User: A lone histidine sits on a loop in this largely helical site on a bacterial 4'-phosphopantetheinyl transferase domain-containing protein.

The target sequence is: MEILGVGTDIEIINSFRAKPYDGHKVLYNKIFSKAEISYCLNKNDSYASFAGKFCAKEAVIKAFKHTNLFDIISVEIINNANGEPEAFTNGNKLHCFLSISHTNDQALAFCVAYA

The starting nanobody is: QVQLVESGGGLVQAGGSLRLSCAASRSSFLLFDIGWYRQAPGKQRELVADIDPEGGTNYADSVKGRFTIARDNAKNTAYLQMNSLKPEDTAVYYCNAKHVFKPGLELWGQGTQVTVSS

In silico complex, binder last:
């Protein structure tokens, strides 16, 4: 296994709470897929979840900078049956390890791309 | 680094029109509030117009009906169409970009001079 890149991102959750989905659907759809939106809205703290997935997308883009450019919407973060986040582009699973964490105030993600 | 580059300023007769452009190099405007500010000599910098990522706009009362802000996300560019220009519109015009989710991520251009002669 060869490590091709690493990426991390940290975000303030209150930035997402200040622009909630119900008043900003167009904005959220520029960032998140319908599946991601549905997942986050079903969580107890929806905006920690949105911030977490945003961090994950940013971390993935940074980890894969050695390849093609990724728009934030083109990276989809889907949780598997064990609740673990996995990254996809155009329906294809990206080869990376991905972890998301948050406090009450901040979300963080870390991504390691591998061959 | 993201850089903002303004263009389209110049000298114009009262009643005339100018179109200012603001382009970001190497980065997307997609998640930014874009604004135009102006500063006349001896005056405070003031907001002229802004446009959010969803296309919502605001205008200063002094320019409503005369100025139109627009954005073209595919070209990563924002525009200020200035019609019916008056001598009091004379100022340096600055482009500004503020990220909607990353507080403190704010970019400024170097400014472009607009001079309206009577």
């Amino acid at each position: 296994m060869e490590i091709l890149g690493v990426g991390t991102d940290i975000e303030i959750i209150n930035s997402f709470r200040a622009k909630p989905y119900d008043g900003h659907k167009v904005l959220y759809n520029k960032i998140f897929s319908k599946a991601e939106i549905s997942y986050c809205l079903n969580k107890n703290d929806s905006y920690a979840s949105f911030a977490g997935k945003f961090c994950a997308k940013e971390a993935v883009i940074k980890a894969f900078k050695h390849t093609n450019l990724f728009d934030i919407i083109s990276v989809e973060i889907i949780n598997n049956a064990n609740g673990e986040p996995e990254a996809f582009t155009n329906g294809n699973k990206l080869h990376c390890f991905l972890s998301i964490s948050h406090t009450n105030d901040q979300a963080l993600a870390f991504c390691v791309a591998y061959a | 680094q993201v850089q903002l580059v303004e263009s389209g300023g110049g000298l114009v007769q009262a009643g005339g029109s100018l179109r200012l452009s603001c382009a970001a190099s190497r980065s997307s405007f997609l998640l930014f509030d874009i604004g135009w500010y102006r500063q006349a000599p001896g005056k405070q910098r003031e907001l002229v117009a802004d446009i959010d990522p969803e296309g919502g706009t605001n205008y200063a009362d002094s320019v409503k009906g005369r100025f139109t802000i627009a954005r073209d996300n595919a070209k990563n560019t924002a525009y200020l169409q200035m019609n019916s220009l008056k001598p009091e519109d004379t100022a340096v015009y600055y482009c500004n970009a503020k990220h909607v989710f990353k507080p403190g991520l704010e970019l400024w251009g170097q400014g472009t001079q607009v001079t309206v002669s009577s």

How do they meet?

Reply: The structures and binding effects here are all model predictions, so experiments might show something different. Numbering is sequential along each chain and follows no antibody scheme.

The binder's CDR3 sets Phe101 among target Phe16, Leu27, Tyr28 and Ile31, and pairs Lys102 with target Glu11 and Glu58. In CDR1, Leu31 rests on target Ile31 and Phe54. In CDR2, Glu54 lies against that target histidine, His24.

User: What comes of changing the binder's leucine 30 to isoleucine, proline 53 to isoleucine and proline 103 to leucine?

Reply: This design is less likely to bind, by the model. Ile30 only grazes target Lys30, Leu103 lacks proline's contact with target Ile12, and Glu54 loses its hydrogen bond to the target's Leu27 backbone.

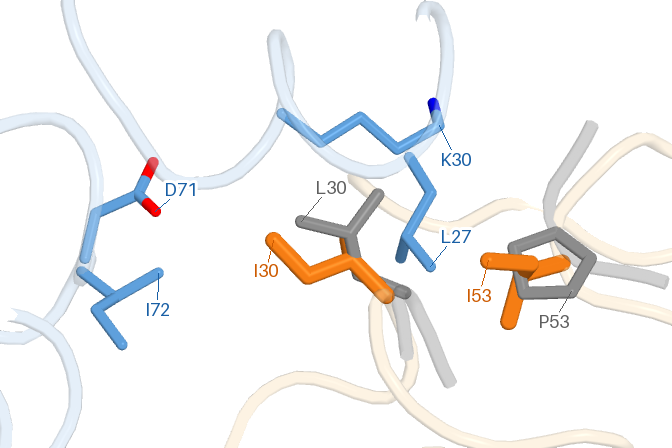
Proline 53 to isoleucine and leucine 30 to isoleucine, old side chains gray and new orange, with target Leu27, Lys30, Asp71 and Ile72 blue. The close-ups each come from a single predicted structure, whose polar contacts are dashed; the discussion ignores those that don't recur across predictions.

User: And leucine 31 to asparagine, proline 53 to alanine and phenylalanine 101 to leucine?

Reply: The set is predicted to be very damaging. No reliable binding arrangement emerges, possibly because two hydrophobic anchors change at once. The starting nanobody remains the working design.

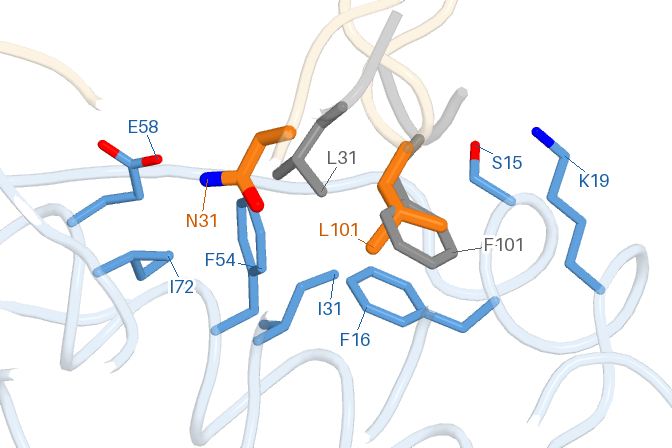
Phenylalanine 101 to leucine and leucine 31 to asparagine, near target Phe16 and Ile31.

User: What about glycine 55 to glutamate with proline 103 to isoleucine?

Reply: The pair is predicted to be advantageous and enters the working design. The contacts don't explain why: Glu55 finds no steady partner, and Ile103 touches target Ile12 and Ser15 just as proline does.

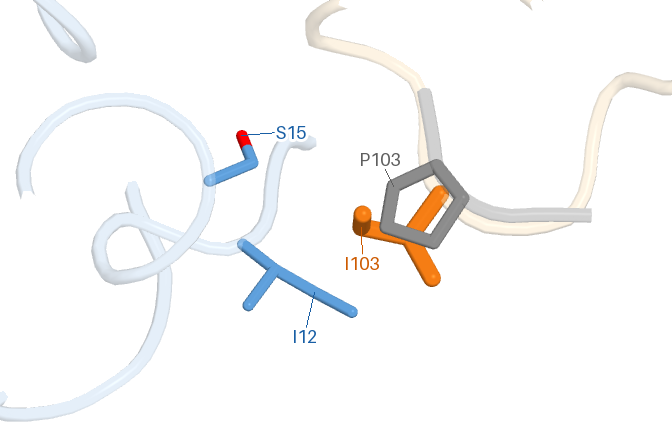
Proline 103 to isoleucine, beside target Ile12 and Ser15.

User: Leucine 30 to valine, proline 53 to glycine and glutamate 54 to aspartate?

Reply: Binding is more likely, by the model, and all three carry forward. Val30 still rests on target Lys30, which gains a hydrogen bond from the Gly53 backbone and a salt bridge from Glu55. Asp54 keeps the bond to the target's Leu27 backbone and adds others to target His24 and the Val26 backbone. A flexible glycine and a shorter acid may together seat CDR2 better at the start of this helix.

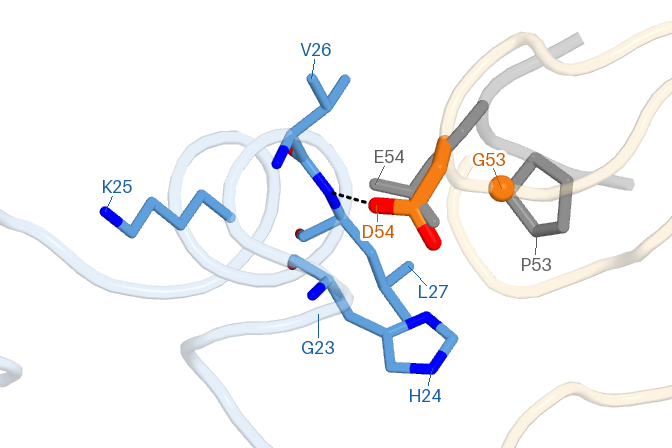
Glutamate 54 to aspartate and proline 53 to glycine, near target His24, Val26 and Leu27.

User: How about valine 30 to leucine, glycine 53 to valine and isoleucine 103 to proline?

Reply: This design is far less likely to bind, by the model. Leu30 still meets target Lys30 and Pro103 touches target Ile12. Val53 adds contact with target Leu27, but Asp54 parts from target His24, suggesting that the branched side chain displaces the loop.

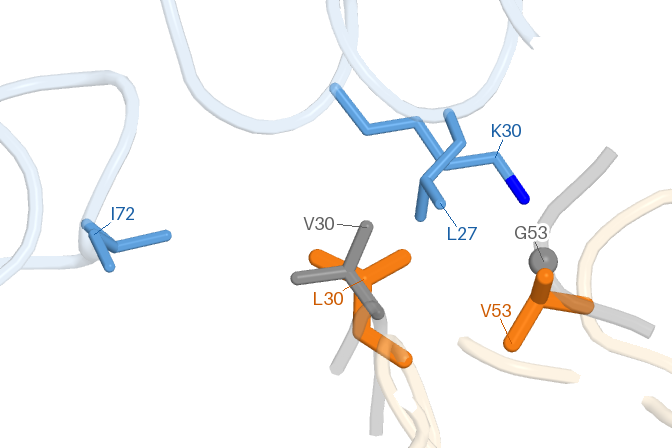
Glycine 53 to valine and valine 30 to leucine, near target Leu27 and Lys30.

User: Within CDR3, histidine 99 to isoleucine, phenylalanine 101 to methionine and lysine 102 to tyrosine?

Reply: These are predicted to be severely damaging, and the binder cannot be placed with confidence. Likely causes are the loss of the Phe101 ring and of the Lys102 charge, which in the working design pairs with target Asp9 and Glu11.

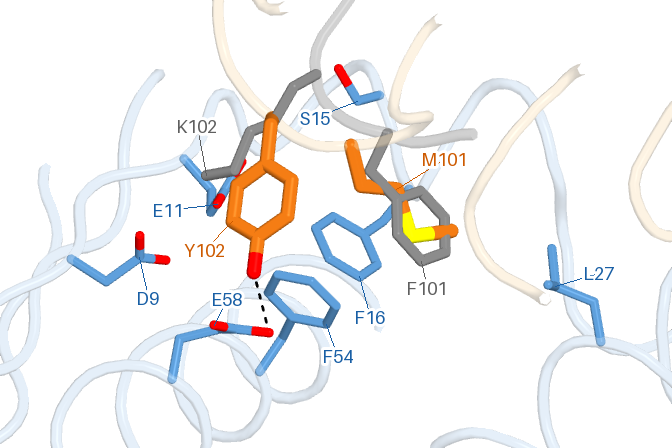
Phenylalanine 101 to methionine and lysine 102 to tyrosine, near target Asp9, Glu11 and Phe16.

User: Aspartate 33 to glutamine, glutamate 55 to tryptophan and histidine 99 to phenylalanine?

Reply: By the model, binding becomes much less likely. Trp55 trades the salt bridge with target Lys30 for contact with target His24 and Leu27. Asp54 loses its hydrogen bonds to target His24 and Val26, perhaps crowded by the large ring.

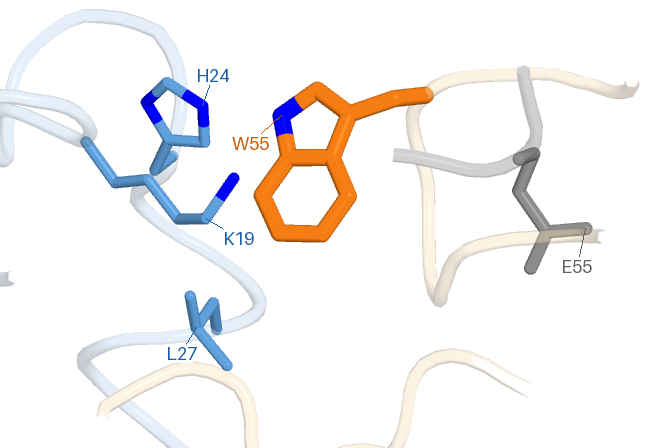
Glutamate 55 to tryptophan near target His24 and Leu27, with the old binder overlaid on the new pose.

User: What of valine 30 to aspartate, valine 100 to tyrosine and lysine 102 to tyrosine?

Reply: The combination is predicted to be very damaging, leaving no dependable complex to inspect. It removes the valines touching target Lys30 and Leu27 along with the charge facing the target's acids, and any of these could matter.

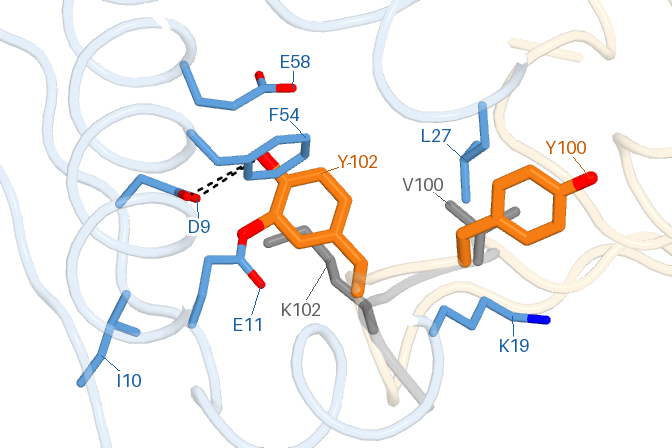
Lysine 102 to tyrosine and valine 100 to tyrosine, near target Glu11 and Leu27.

User: Serine 28 to glutamate with isoleucine 103 to proline?

Reply: The pair is predicted to be tolerated, with no clear change, so the working design stays. Ser28 skims target Ile72, whereas Glu28 sits near the like charge of target Glu58. Either residue at 103 only brushes target Ser15.

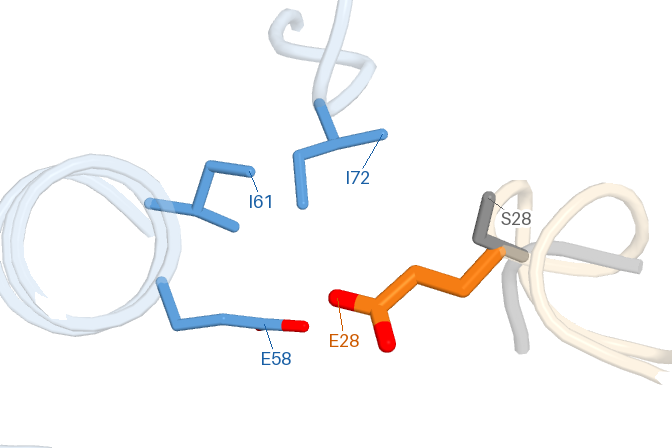
Serine 28 to glutamate, near target Glu58, Ile61 and Ile72.

User: Arginine 26 to histidine, aspartate 54 to tyrosine and histidine 99 to tyrosine?

Reply: The model makes this design far less likely to bind and gives it no trustworthy placement. Arg26 and His99 hardly reach the target, so suspicion falls on replacing the compact, hydrogen-bonding Asp54 with a bulky ring, though that substitution is not isolated.

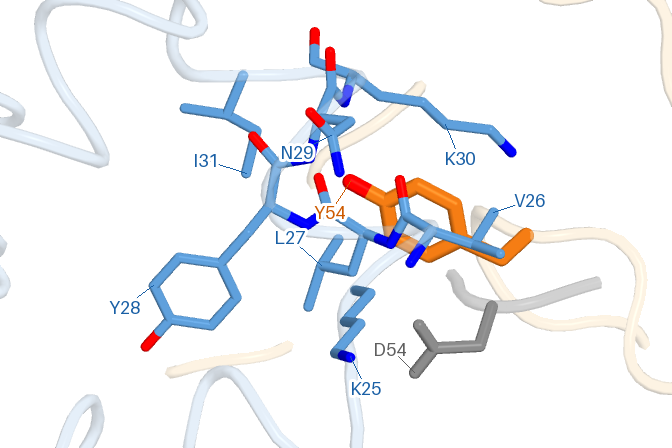
Aspartate 54 to tyrosine near target Val26 and Leu27, with the variant overlaid on the earlier pose.

User: And leucine 31 to glutamine, glycine 53 to leucine and aspartate 54 to histidine?

Reply: Together they are predicted to be strongly damaging. Polar Gln31 keeps target Ile31 but loses target Phe54 and Ile72. Leu53 gains contact with target Val26 and Leu27, yet His54 makes none of aspartate's hydrogen bonds, and the Glu55 salt bridge disappears.

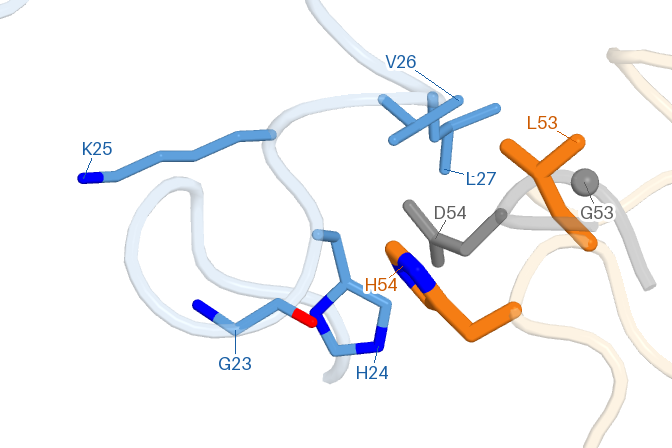
Aspartate 54 to histidine and glycine 53 to leucine, near target His24, Val26 and Leu27.

User: Glycine 53 to aspartate with phenylalanine 101 to isoleucine?

Reply: Binding is much less likely, by the model. Asp53 forms a salt bridge with target Lys30, but Ile101 misses target Lys19 and Tyr28, which the ring reaches. Leu31 also leaves target Phe54 and Ile72, so the new charge pair apparently cannot offset the lost packing.

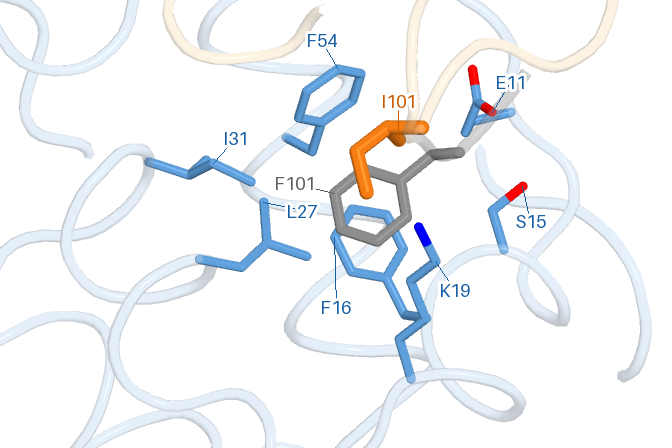
Phenylalanine 101 to isoleucine, among target Phe16, Ile31 and Phe54.

User: What about leucine 31 to phenylalanine and glycine 53 to serine?

Reply: They are predicted to be damaging. The binder shifts: Phe31 exchanges target Phe54 and Ile72 for Leu27 and Lys30, while Ser53 bonds to target Lys19 instead of Lys30. Asp54 loses its bonds to the target backbone, which may outweigh a new salt bridge between Asp33 and target Lys19.

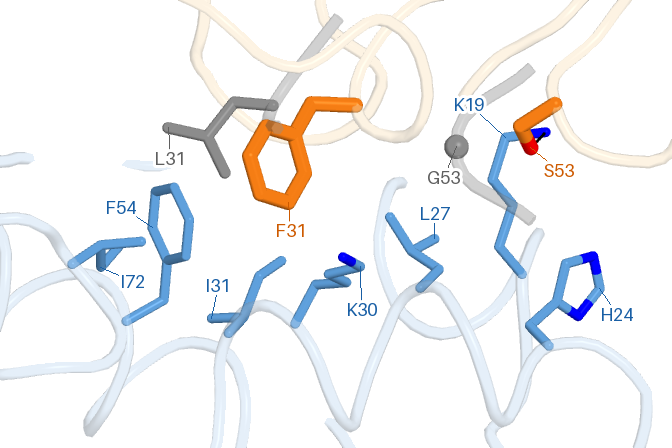
Leucine 31 to phenylalanine and glycine 53 to serine, near target Lys19, Leu27 and Ile31.

User: Glycine 53 to asparagine and isoleucine 103 to proline?

Reply: This design is less likely to bind, by the model. Asn53 adds a hydrogen bond to target Lys30, but Glu55 loses its salt bridge there and Asp54 its bond to target His24. Pro103 stays peripheral. A side chain at 53 again seems to gain contacts at its neighbors' expense.

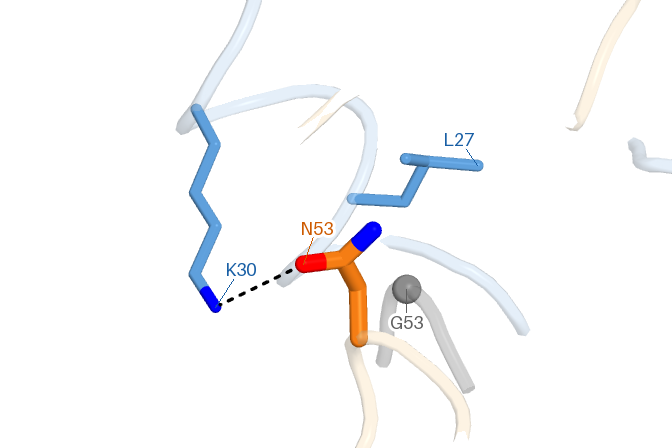
Glycine 53 to asparagine, beside target Leu27 and Lys30.

User: Leucine 31 to asparagine with phenylalanine 101 to proline?

Reply: The predicted effect is severely damaging, and no credible complex forms. Both original side chains cover target Ile31 and Phe54, a greasy surface that a polar amide and a small, rigid proline probably serve poorly.

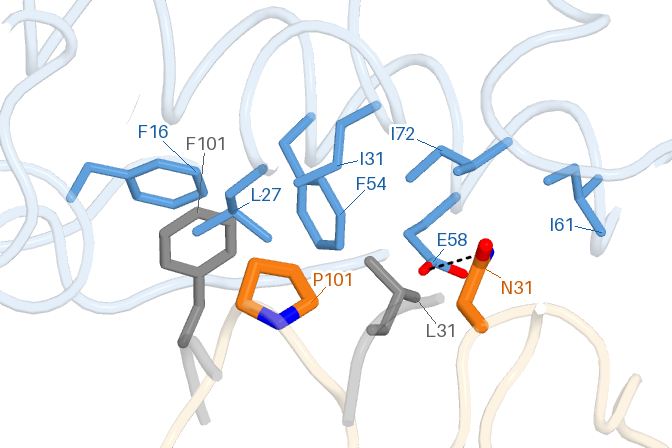
Phenylalanine 101 to proline and leucine 31 to asparagine, near target Ile31 and Phe54.

User: How do glutamate 55 to glutamine and valine 100 to tryptophan fare?

Reply: They make binding far less likely, by the model. Neutral Gln55 lets go of target Lys30. Trp100 extends beyond target Leu27 to Lys19 and His24, but its bulk may unsettle other loops: Asp54 loses its bond to target His24, and Leu31 leaves target Phe54 and Ile72.

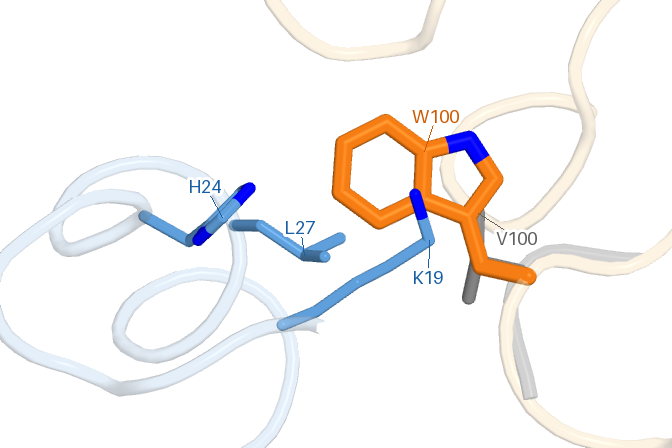
Valine 100 to tryptophan, near target Lys19, His24 and Leu27.

User: Phenylalanine 101 to leucine and lysine 102 to serine?

Reply: This pair is predicted to be highly damaging. The binder moves, and Leu101, though touching target Phe16 and Leu27, misses target Tyr28, Ile31 and Phe54. Short, neutral Ser102 offers a hydrogen bond to target Glu11 in place of lysine's salt bridges.

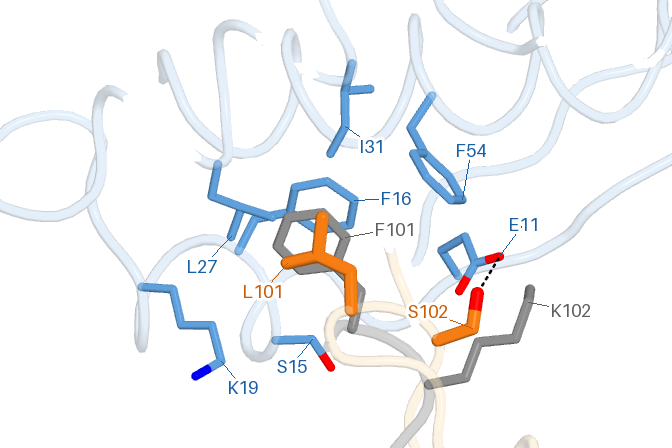
Phenylalanine 101 to leucine and lysine 102 to serine, near target Glu11, Phe16 and Leu27.

User: Leucine 31 to serine, aspartate 54 to threonine and phenylalanine 101 to leucine?

Reply: By the model, this design is much less likely to bind, and its position is unresolved. Each CDR loses a main contact residue, so no single substitution can be blamed.

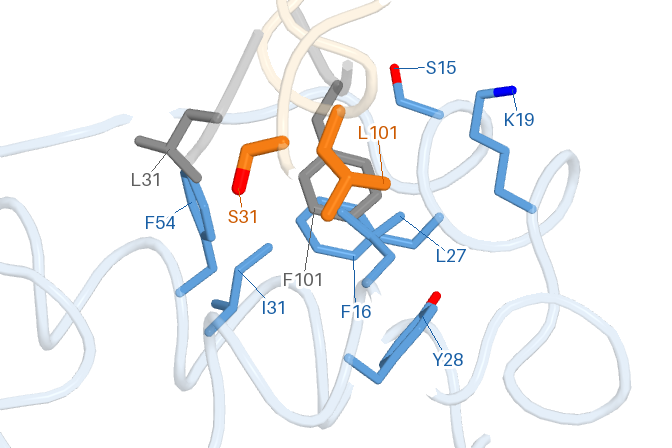
Phenylalanine 101 to leucine and leucine 31 to serine, near target Phe16, Ile31 and Phe54.

User: Serine 28 to glutamate, phenylalanine 29 to leucine and isoleucine 103 to proline?

Reply: These are predicted to be advantageous and join the working design. Glu28 lies against target Asp71 and Ile72, hydrogen-bonding to the latter's backbone despite the nearby negative charge. Pro103 meets target Ile12, and Phe101 regains target Leu27. Without Leu29, the other two substitutions are merely tolerated, so it makes the difference here. It has no steady target contact itself and may act by reshaping CDR1.

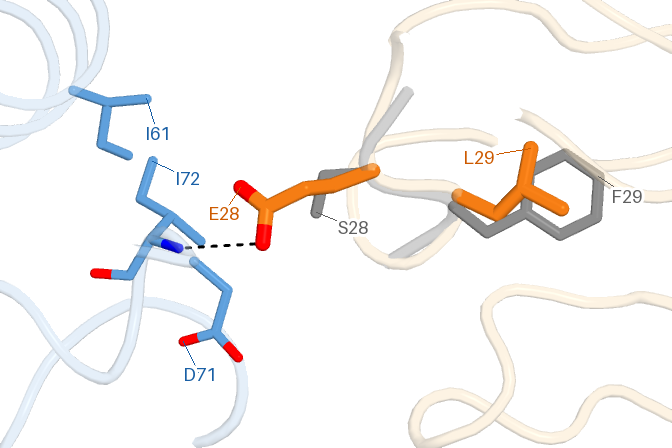
Serine 28 to glutamate and phenylalanine 29 to leucine, near target Asp71 and Ile72.

User: Which design comes out best overall?

Reply: That one, which has a confidently predicted interface and is far more likely to bind than the start, by the model. It carries Glu28, Leu29, Val30, Gly53, Asp54 and Glu55, with the original Pro103 restored.

Its sequence is: QVQLVESGGGLVQAGGSLRLSCAASRSELVLFDIGWYRQAPGKQRELVADIDGDEGTNYADSVKGRFTIARDNAKNTAYLQMNSLKPEDTAVYYCNAKHVFKPGLELWGQGTQVTVSS

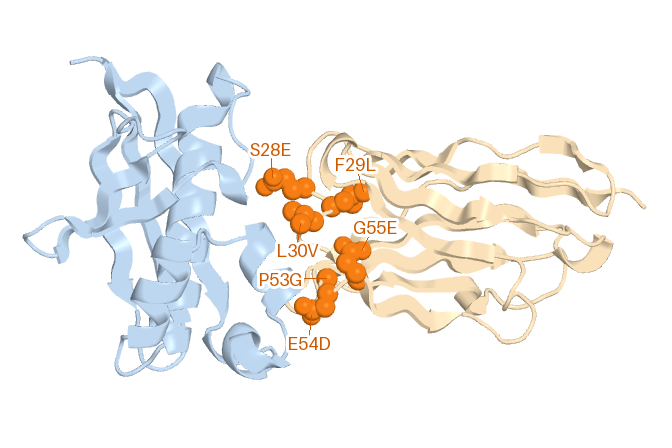
The final complex, target pale blue and binder pale orange, with side chains that differ from the start as orange spheres.

User: What does this target want from a binder?

Reply: The predictions favor an aromatic Phe101 and an aliphatic Leu31 on the hydrophobic surface around target Ile31 and Phe54, with a positive Lys102 facing target Asp9 and Glu11. In CDR2 they favor glycine at 53, a short acid at 54 for target His24 and the adjoining helix backbone, and glutamate at 55 for target Lys30. In CDR1, Glu28 accompanied by Leu29 extends the interface along target Ile72. Position 103 accepts proline or isoleucine.

Because substitutions come in groups, most single-position preferences are inferences. The predictions argue against polar residues at 31, losing the ring at 101 or the charge at 102, and adding bulk at 53, 54, 55 or 100, where new contacts tend to come at the cost of CDR2's hydrogen bonds.